The target is a protein from Lachnospiraceae annotated as bacteriophage N4 adsorption protein B; the sequence here may be a single domain of it. The binding site is an almost entirely helical surface, with hydrophobic side chains set among polar and charged ones.

Target sequence: MYTQFFGNYLLANGYVTRDQLFSAMRQEADQHMKLGTLAIHAGYMNAAQVDDVVIHQTHQDNRFGELAIQLGYLTEAQVEELLKQQTPAFLSLGQVLLDEGVLTNTDFEQIIQDYRSKNGMEDEESLIERRKNIQQLFENFFSSTDAALSEKGHMFIELLFNDFIRFIGSDYTPLSVEEVTEASIACCVKQEIHGDYAINTYISMDLDTAIAFATRYVHEQFHSYDEYVQASLEDFLNLQNGLFIVNVSNTSNTELTLGAPEHITVSPIQFSGRTLHIPVLYTFGTIDFYMECVSIKE

Starting minibinder: MKLKKEEIKEIIEKKFDSDAGVEEMFEFFEEEGFFDDMDDEEYKELSEVIQNFSHDKKVLKIIEEIRKKKK

Residues numbered above 100 belong to the target, and all others to the binder. The binder's third helix runs along the site from Asn250, past Arg166 and Phe167, to Tyr228, while its second helix sits near Gly242 and Val246.

All structures and effects come from computational prediction, and none has been confirmed by experiment. Each variant is compared with the parent sequence, the best design up to that point.

## Variant 1: Phe26Ile and Gln51Trp

Phe26, in helix 2, rests on Leu243 and Val246. Gln51, in helix 3, hydrogen-bonds to Asp163, Arg166 and the Leu239 backbone, and touches Phe167, Leu239 and Leu243. Do Phe26Ile and Gln51Trp improve predicted affinity?

Result: No, predicted affinity is far poorer, and the binder cannot be placed reliably. Tryptophan probably cannot reproduce the amide's hydrogen bonds, and isoleucine offers less surface than phenylalanine. Either could be responsible.

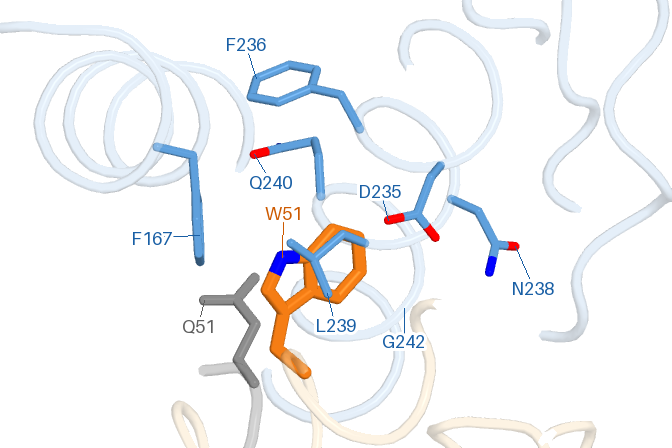
Gln51Trp overlaid on the parent's pose near Phe167 and Leu239, with the old side chain gray, the new one orange and target residues blue. Throughout, dashed lines are the polar contacts of just the one model drawn; the description keeps to bonds found in a majority of the models.

## Variant 2: Glu23Lys

Glu23, in helix 2, lies against Ile245. Is Glu23Lys a gain or a loss for modelled binding?

Result: Seemingly a large loss. The binder adopts a different pose, with Lys23 making no lasting target contact. Charge reversal may be the cause, although Glu23 has no salt bridge to lose.

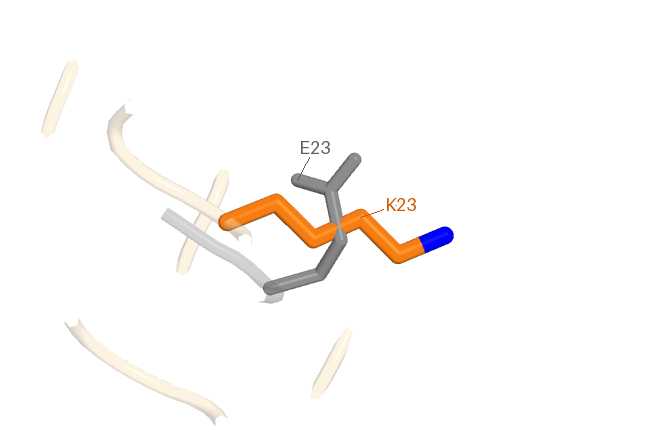
Glu23Lys, with the old binder overlaid on the new pose and no target residue near enough to draw.

## Variant 3: Lys58Gly

Lys58, midway along helix 3, leans on Asp235. Is Lys58Gly harmful or helpful to the predicted complex?

Result: Very harmful, leaving no dependable binding pose. Glycine removes a positive side chain beside an acidic one, and its flexibility may also weaken the main binding helix.

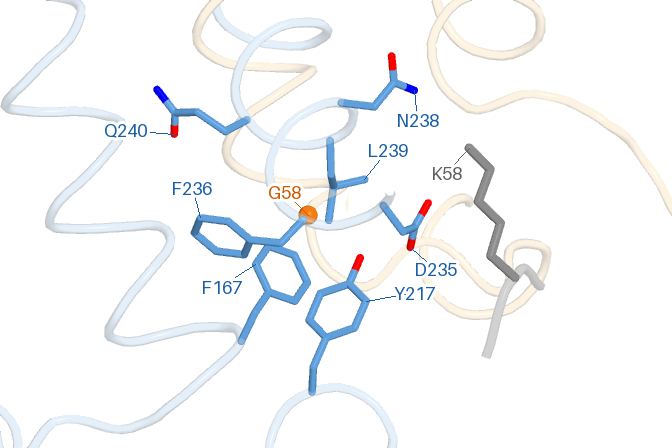
Lys58Gly overlaid on the parent's pose near Asp235 and Leu239.

## Variant 4: Val22Ile and Glu23Asp

In helix 2, Val22 touches Gly242 and Glu23 touches Ile245. Do Val22Ile and Glu23Asp give better computed affinity?

Result: Yes, better computed affinity, and this becomes the parent sequence. Ile22 keeps Gly242 and also reaches Leu239, while Asp23 leaves Ile245 and only grazes Val246. Extra hydrophobic contact with the negative charge preserved is a plausible reason, but neither substitution is tested alone.

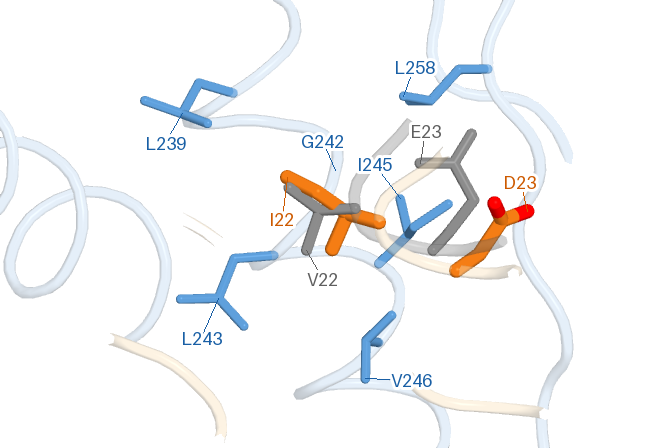
Val22Ile and Glu23Asp beside Leu239, Gly242, Ile245 and Val246.

## Variant 5: Ile22His and His55Val

Ile22 covers Leu239 and Gly242. His55, in helix 3, lies against Phe167 and Tyr217 and hydrogen-bonds to the Tyr217 backbone. Are Ile22His and His55Val a gain or a loss for predicted binding?

Result: Apparently a heavy loss, with the binder's position left uncertain. Valine has neither a ring nor a side-chain hydrogen-bonding group, and histidine may fit poorly at position 22.

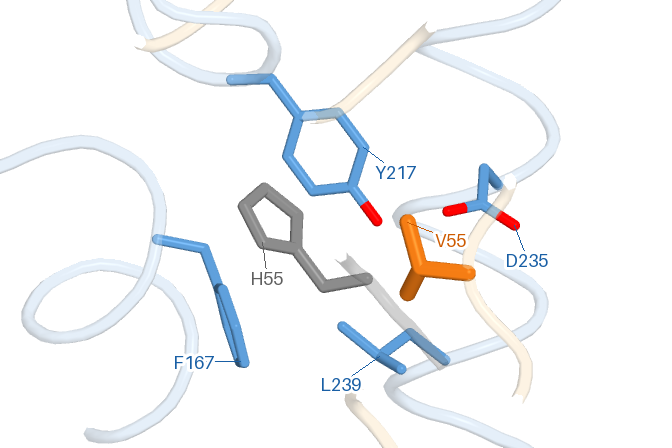
His55Val overlaid on the parent's pose near Phe167 and Tyr217.

## Variant 6: Asp23Lys

Asp23 only brushes Val246. Does Asp23Lys harm or help the modelled complex?

Result: It harms it greatly, and no trustworthy pose emerges. Lysine here has now fared badly in two backgrounds, whereas both acidic residues are accommodated. This suggests that charge matters, though the sparse contacts do not show why.

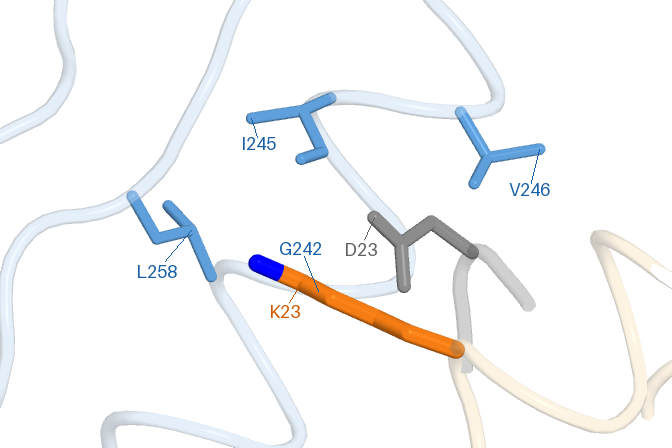
Asp23Lys overlaid on the parent's pose near Ile245 and Val246.

## Variant 7: Glu48Gln and Ile62Val

In helix 3, Glu48 lies against Arg166 and hydrogen-bonds to it through the backbone, while Ile62 meets Tyr228. Do Glu48Gln and Ile62Val raise expected affinity?

Result: No, expected affinity falls sharply. Both positions keep their contacts, and Val62 adds Val218. Elsewhere, Phe26 loses Leu243, Glu41 its salt bridge to Arg131, and Tyr43 its hydrogen bond to Asn247. Removing a negative charge beside Arg166 may loosen that end of the interface, but the smaller valine could contribute.

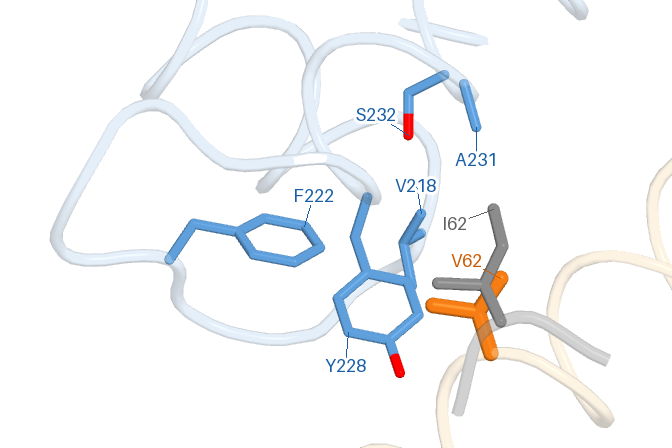
Ile62Val among Val218, Phe222 and Tyr228.

## Variant 8: Tyr43Asn and Ile62His

Tyr43, early in helix 3, hydrogen-bonds to Asn247 and Asn250, and Ile62 rests on Tyr228. Do Tyr43Asn and Ile62His bring a gain or a loss in computed binding?

Result: Seemingly a major loss, without a settled pose. Asparagine may be too short to replace tyrosine, and histidine brings polarity to a hydrophobic patch.

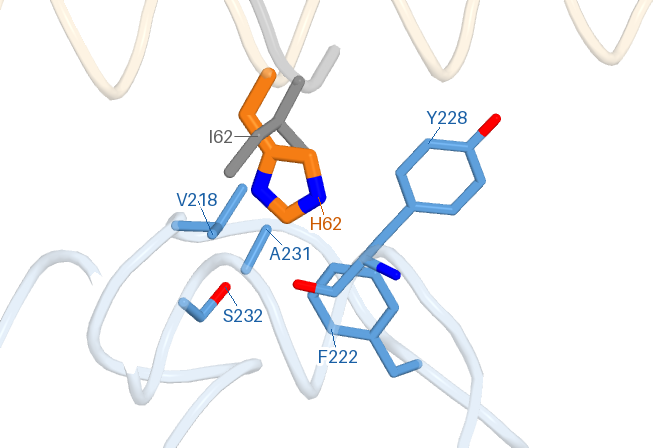
Ile62His overlaid on the parent's pose near Val218 and Tyr228.

## Variant 9: Ile22Gln and Asn52Asp

Ile22 contacts Leu239 and Gly242, and Asn52, in helix 3, hydrogen-bonds to Arg166. Are Ile22Gln and Asn52Asp harmful or helpful to the predicted complex?

Result: Neither; they are roughly neutral, and the parent sequence stays. Gln22 touches the same residues, and Asp52 forms a salt bridge with Arg166. Both may be tolerated, or a benefit from one may offset a cost from the other.

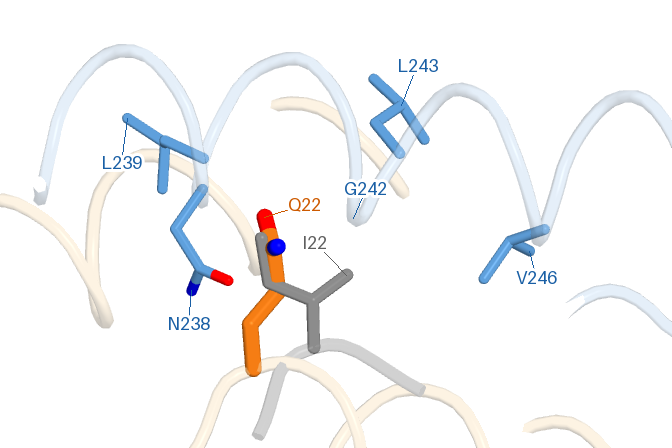
Ile22Gln beside Leu239 and Gly242.

## Variant 10: Phe26Ile and Phe35Leu

Phe26 sits on Leu243 and Val246, while Phe35, in a loop, skims Asn250. Do Phe26Ile and Phe35Leu improve modelled affinity?

Result: No, modelled affinity is much poorer, and the binder's placement is unreliable. Phe26Ile also features in variant 1, which hints that this hydrophobic patch needs the larger ring, though the substitution never appears alone.

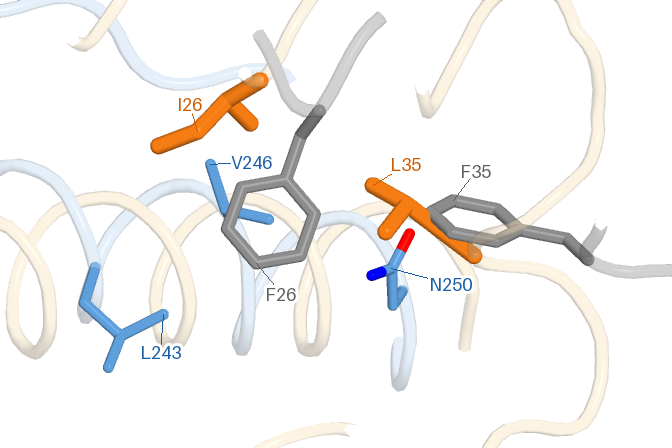
Phe26Ile and Phe35Leu overlaid on the parent's pose near Leu243, Val246 and Asn250.

## Variant 11: Phe35Ile

The loop residue Phe35 has only a glancing contact with Asn250. Is Phe35Ile a gain or a loss for predicted binding?

Result: Seemingly a gain, and this becomes the parent sequence. Ile35 has no consistent target contact, so its contacts do not explain the improvement; it may alter the binder's own packing. The ring at 35 appears dispensable, casting more suspicion on Phe26Ile in variant 10.

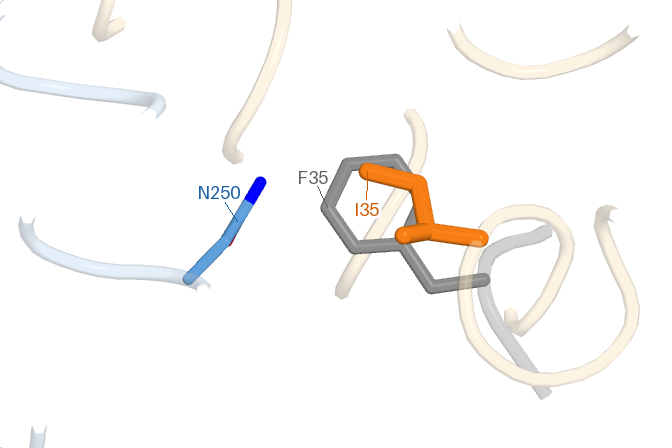
Phe35Ile near Asn250.

## Variant 12: Gln51Tyr and His55Tyr

Gln51 hydrogen-bonds to Asp163, Arg166 and the Leu239 backbone, and His55 to the Tyr217 backbone. Both touch Phe167. Do Gln51Tyr and His55Tyr harm or help the computed complex?

Result: They harm it severely, and no credible pose is found. Two bulky rings a helical turn apart probably crowd the center of the site and disrupt its hydrogen bonds.

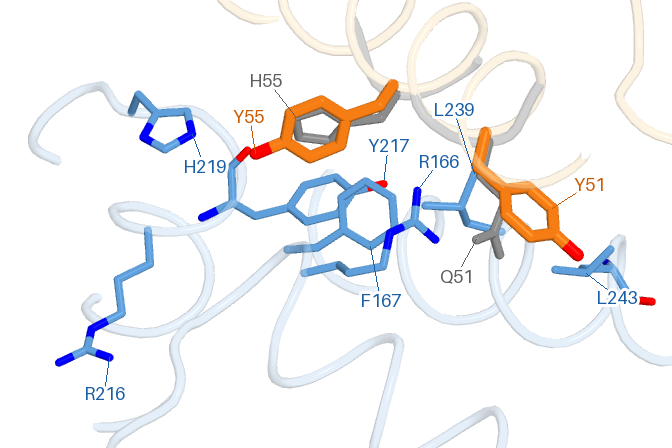
Gln51Tyr and His55Tyr overlaid on the parent's pose near Arg166, Phe167, Tyr217 and Leu239.

## Variant 13: Ser47Leu and Ile63Leu

In helix 3, Ser47 touches Leu243 and Ile63 touches Val218. Do Ser47Leu and Ile63Leu give better predicted affinity?

Result: No, about equal predicted affinity, so the parent sequence stays. Both leucines keep those contacts, with Leu47 adding Val246 and Leu63 adding Glu220. However, Phe26 loses Leu243 and Tyr43 its hydrogen bond to Asn247, so the gains and losses may cancel.

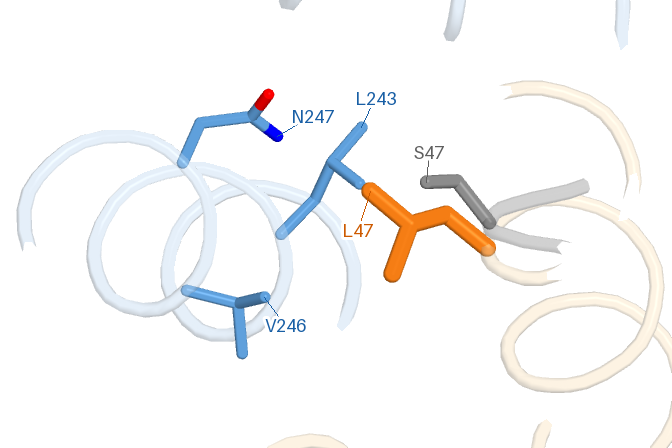
Ser47Leu beside Leu243, Val246 and Asn247.

## Variant 14: Arg67Tyr

Arg67, late in helix 3, makes no regular contact with the target. Is Arg67Tyr a gain or a loss for modelled binding?

Result: Apparently a loss. Tyr67 grazes Glu220 and Ile62 picks up Ala231, neither of which explains the decline. Arginine may supply a longer-range attraction to Glu220, or support the helix better.

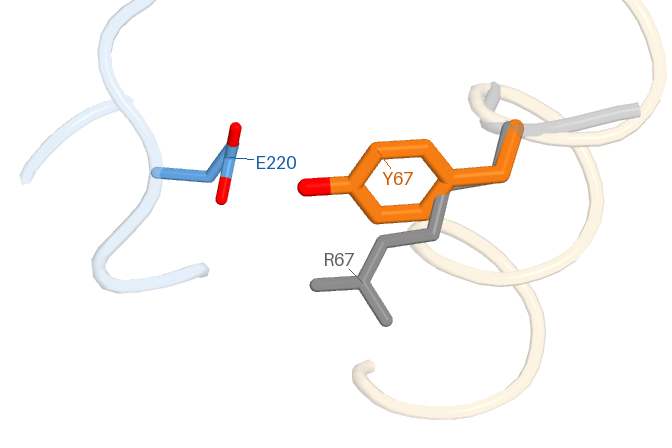
Arg67Tyr near Glu220.

## Variant 15: Glu48Arg and Glu65Val

Glu48 meets Arg166, and Glu65, further along helix 3, lies on Tyr228. Are Glu48Arg and Glu65Val harmful or helpful to the predicted complex?

Result: Strongly harmful. Both positions keep their contacts and Arg67 gains a salt bridge with Glu220, but the hydrogen bonds from Tyr43 to Asn247 and from Gln51 to the Leu239 backbone disappear. Lys44 also comes close to the like-charged Arg131. Repulsion between Arg48 and Arg166 could shift the helix, though valine, a weaker helix former, may share the blame.

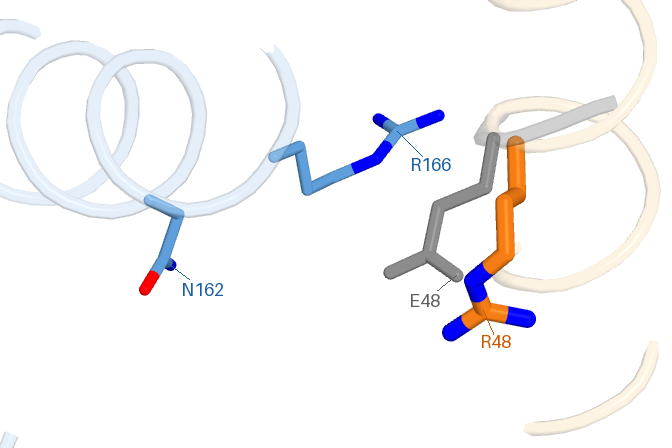
Glu48Arg beside Asn162 and Arg166.

## Variant 16: Ile66Lys

Ile66, near the end of helix 3, rests on Phe222 and Tyr228. Does Ile66Lys improve computed affinity?

Result: No, computed affinity is about equal, and the parent sequence stays. Lys66 touches both rings, probably through the hydrocarbon part of its side chain. Nearby, Ile62 trades Val218 for Ala231, and Glu65 exchanges its packing against Tyr228 for a backbone hydrogen bond.

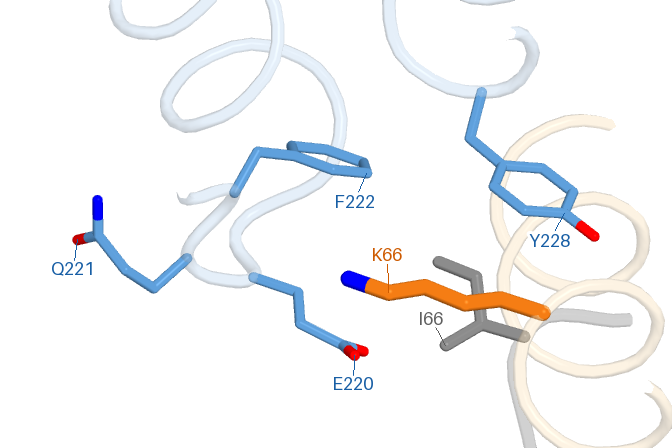
Ile66Lys beside Phe222 and Tyr228.

## Variant 17: Ser47His and Glu48Val

Ser47 touches Leu243, and Glu48 lies against Arg166. Are Ser47His and Glu48Val a gain or a loss for predicted binding?

Result: Seemingly a large loss. Both keep their contacts, His47 adds a hydrogen bond to Asn247, and Gln51 now presses against Arg166. As in variant 15, Tyr43 and Gln51 lose their bonds to Asn247 and the Leu239 backbone, and Lys44 nears Arg131. Every variant lacking Glu48 fares badly, suggesting that its charge matters, although each carries a second substitution.

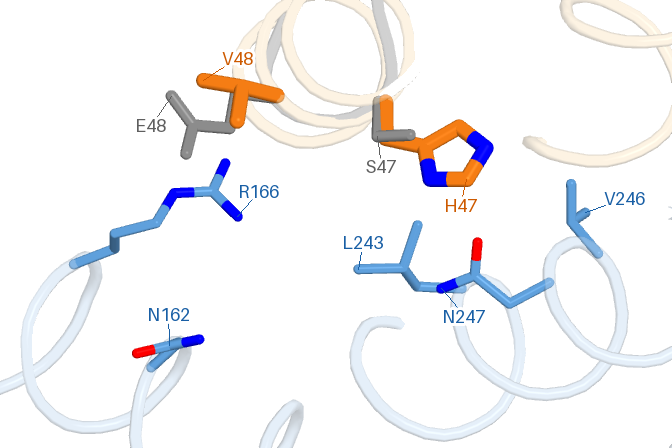
Ser47His and Glu48Val near Arg166, Leu243 and Asn247.

## What the target wants from a binder

The best design overall is variant 11, carrying Val22Ile, Glu23Asp and Phe35Ile. Its interface is modelled with confidence, and it is predicted to bind far better than the starting design.

Final sequence: MKLKKEEIKEIIEKKFDSDAGIDEMFEFFEEEGFIDDMDDEEYKELSEVIQNFSHDKKVLKIIEEIRKKKK

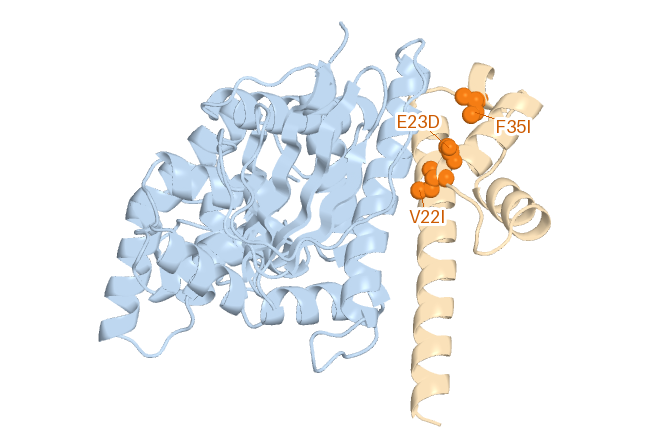
The final complex, with the target pale blue, the binder pale orange and side chains that differ from the start as orange spheres.

At the center, the predictions favor Gln51 and His55, which combine hydrogen bonding with packing around Phe167. They favor an acidic residue at 48 and a hydrogen-bonding or acidic one at 52, facing Arg166, along with Lys58 beside Asp235. Tyr43 reaches Asn247 and Asn250, and Glu41 pairs with Arg131.

Hydrophobic contact comes from Ile22 and Phe26 along the target's helix from Leu239 to Val246, and from Val59, Ile62, Ile63 and Ile66 around Val218, Phe222 and Tyr228. Lys69 adds a salt bridge to Glu227, though it, Glu41 and Val59 are never varied. Position 66 accepts lysine, and positions 22, 47 and 63 show some latitude in paired substitutions. At the margins, the predictions favor an acidic residue at 23, isoleucine over phenylalanine at 35, and arginine over tyrosine at 67.

The clearest things to avoid in these models are lysine at 23 and glycine at 58. Paired substitutions also argue against large aromatics at 51, removing the charge at 48, shrinking Phe26 or Tyr43, and replacing His55 or Ile62.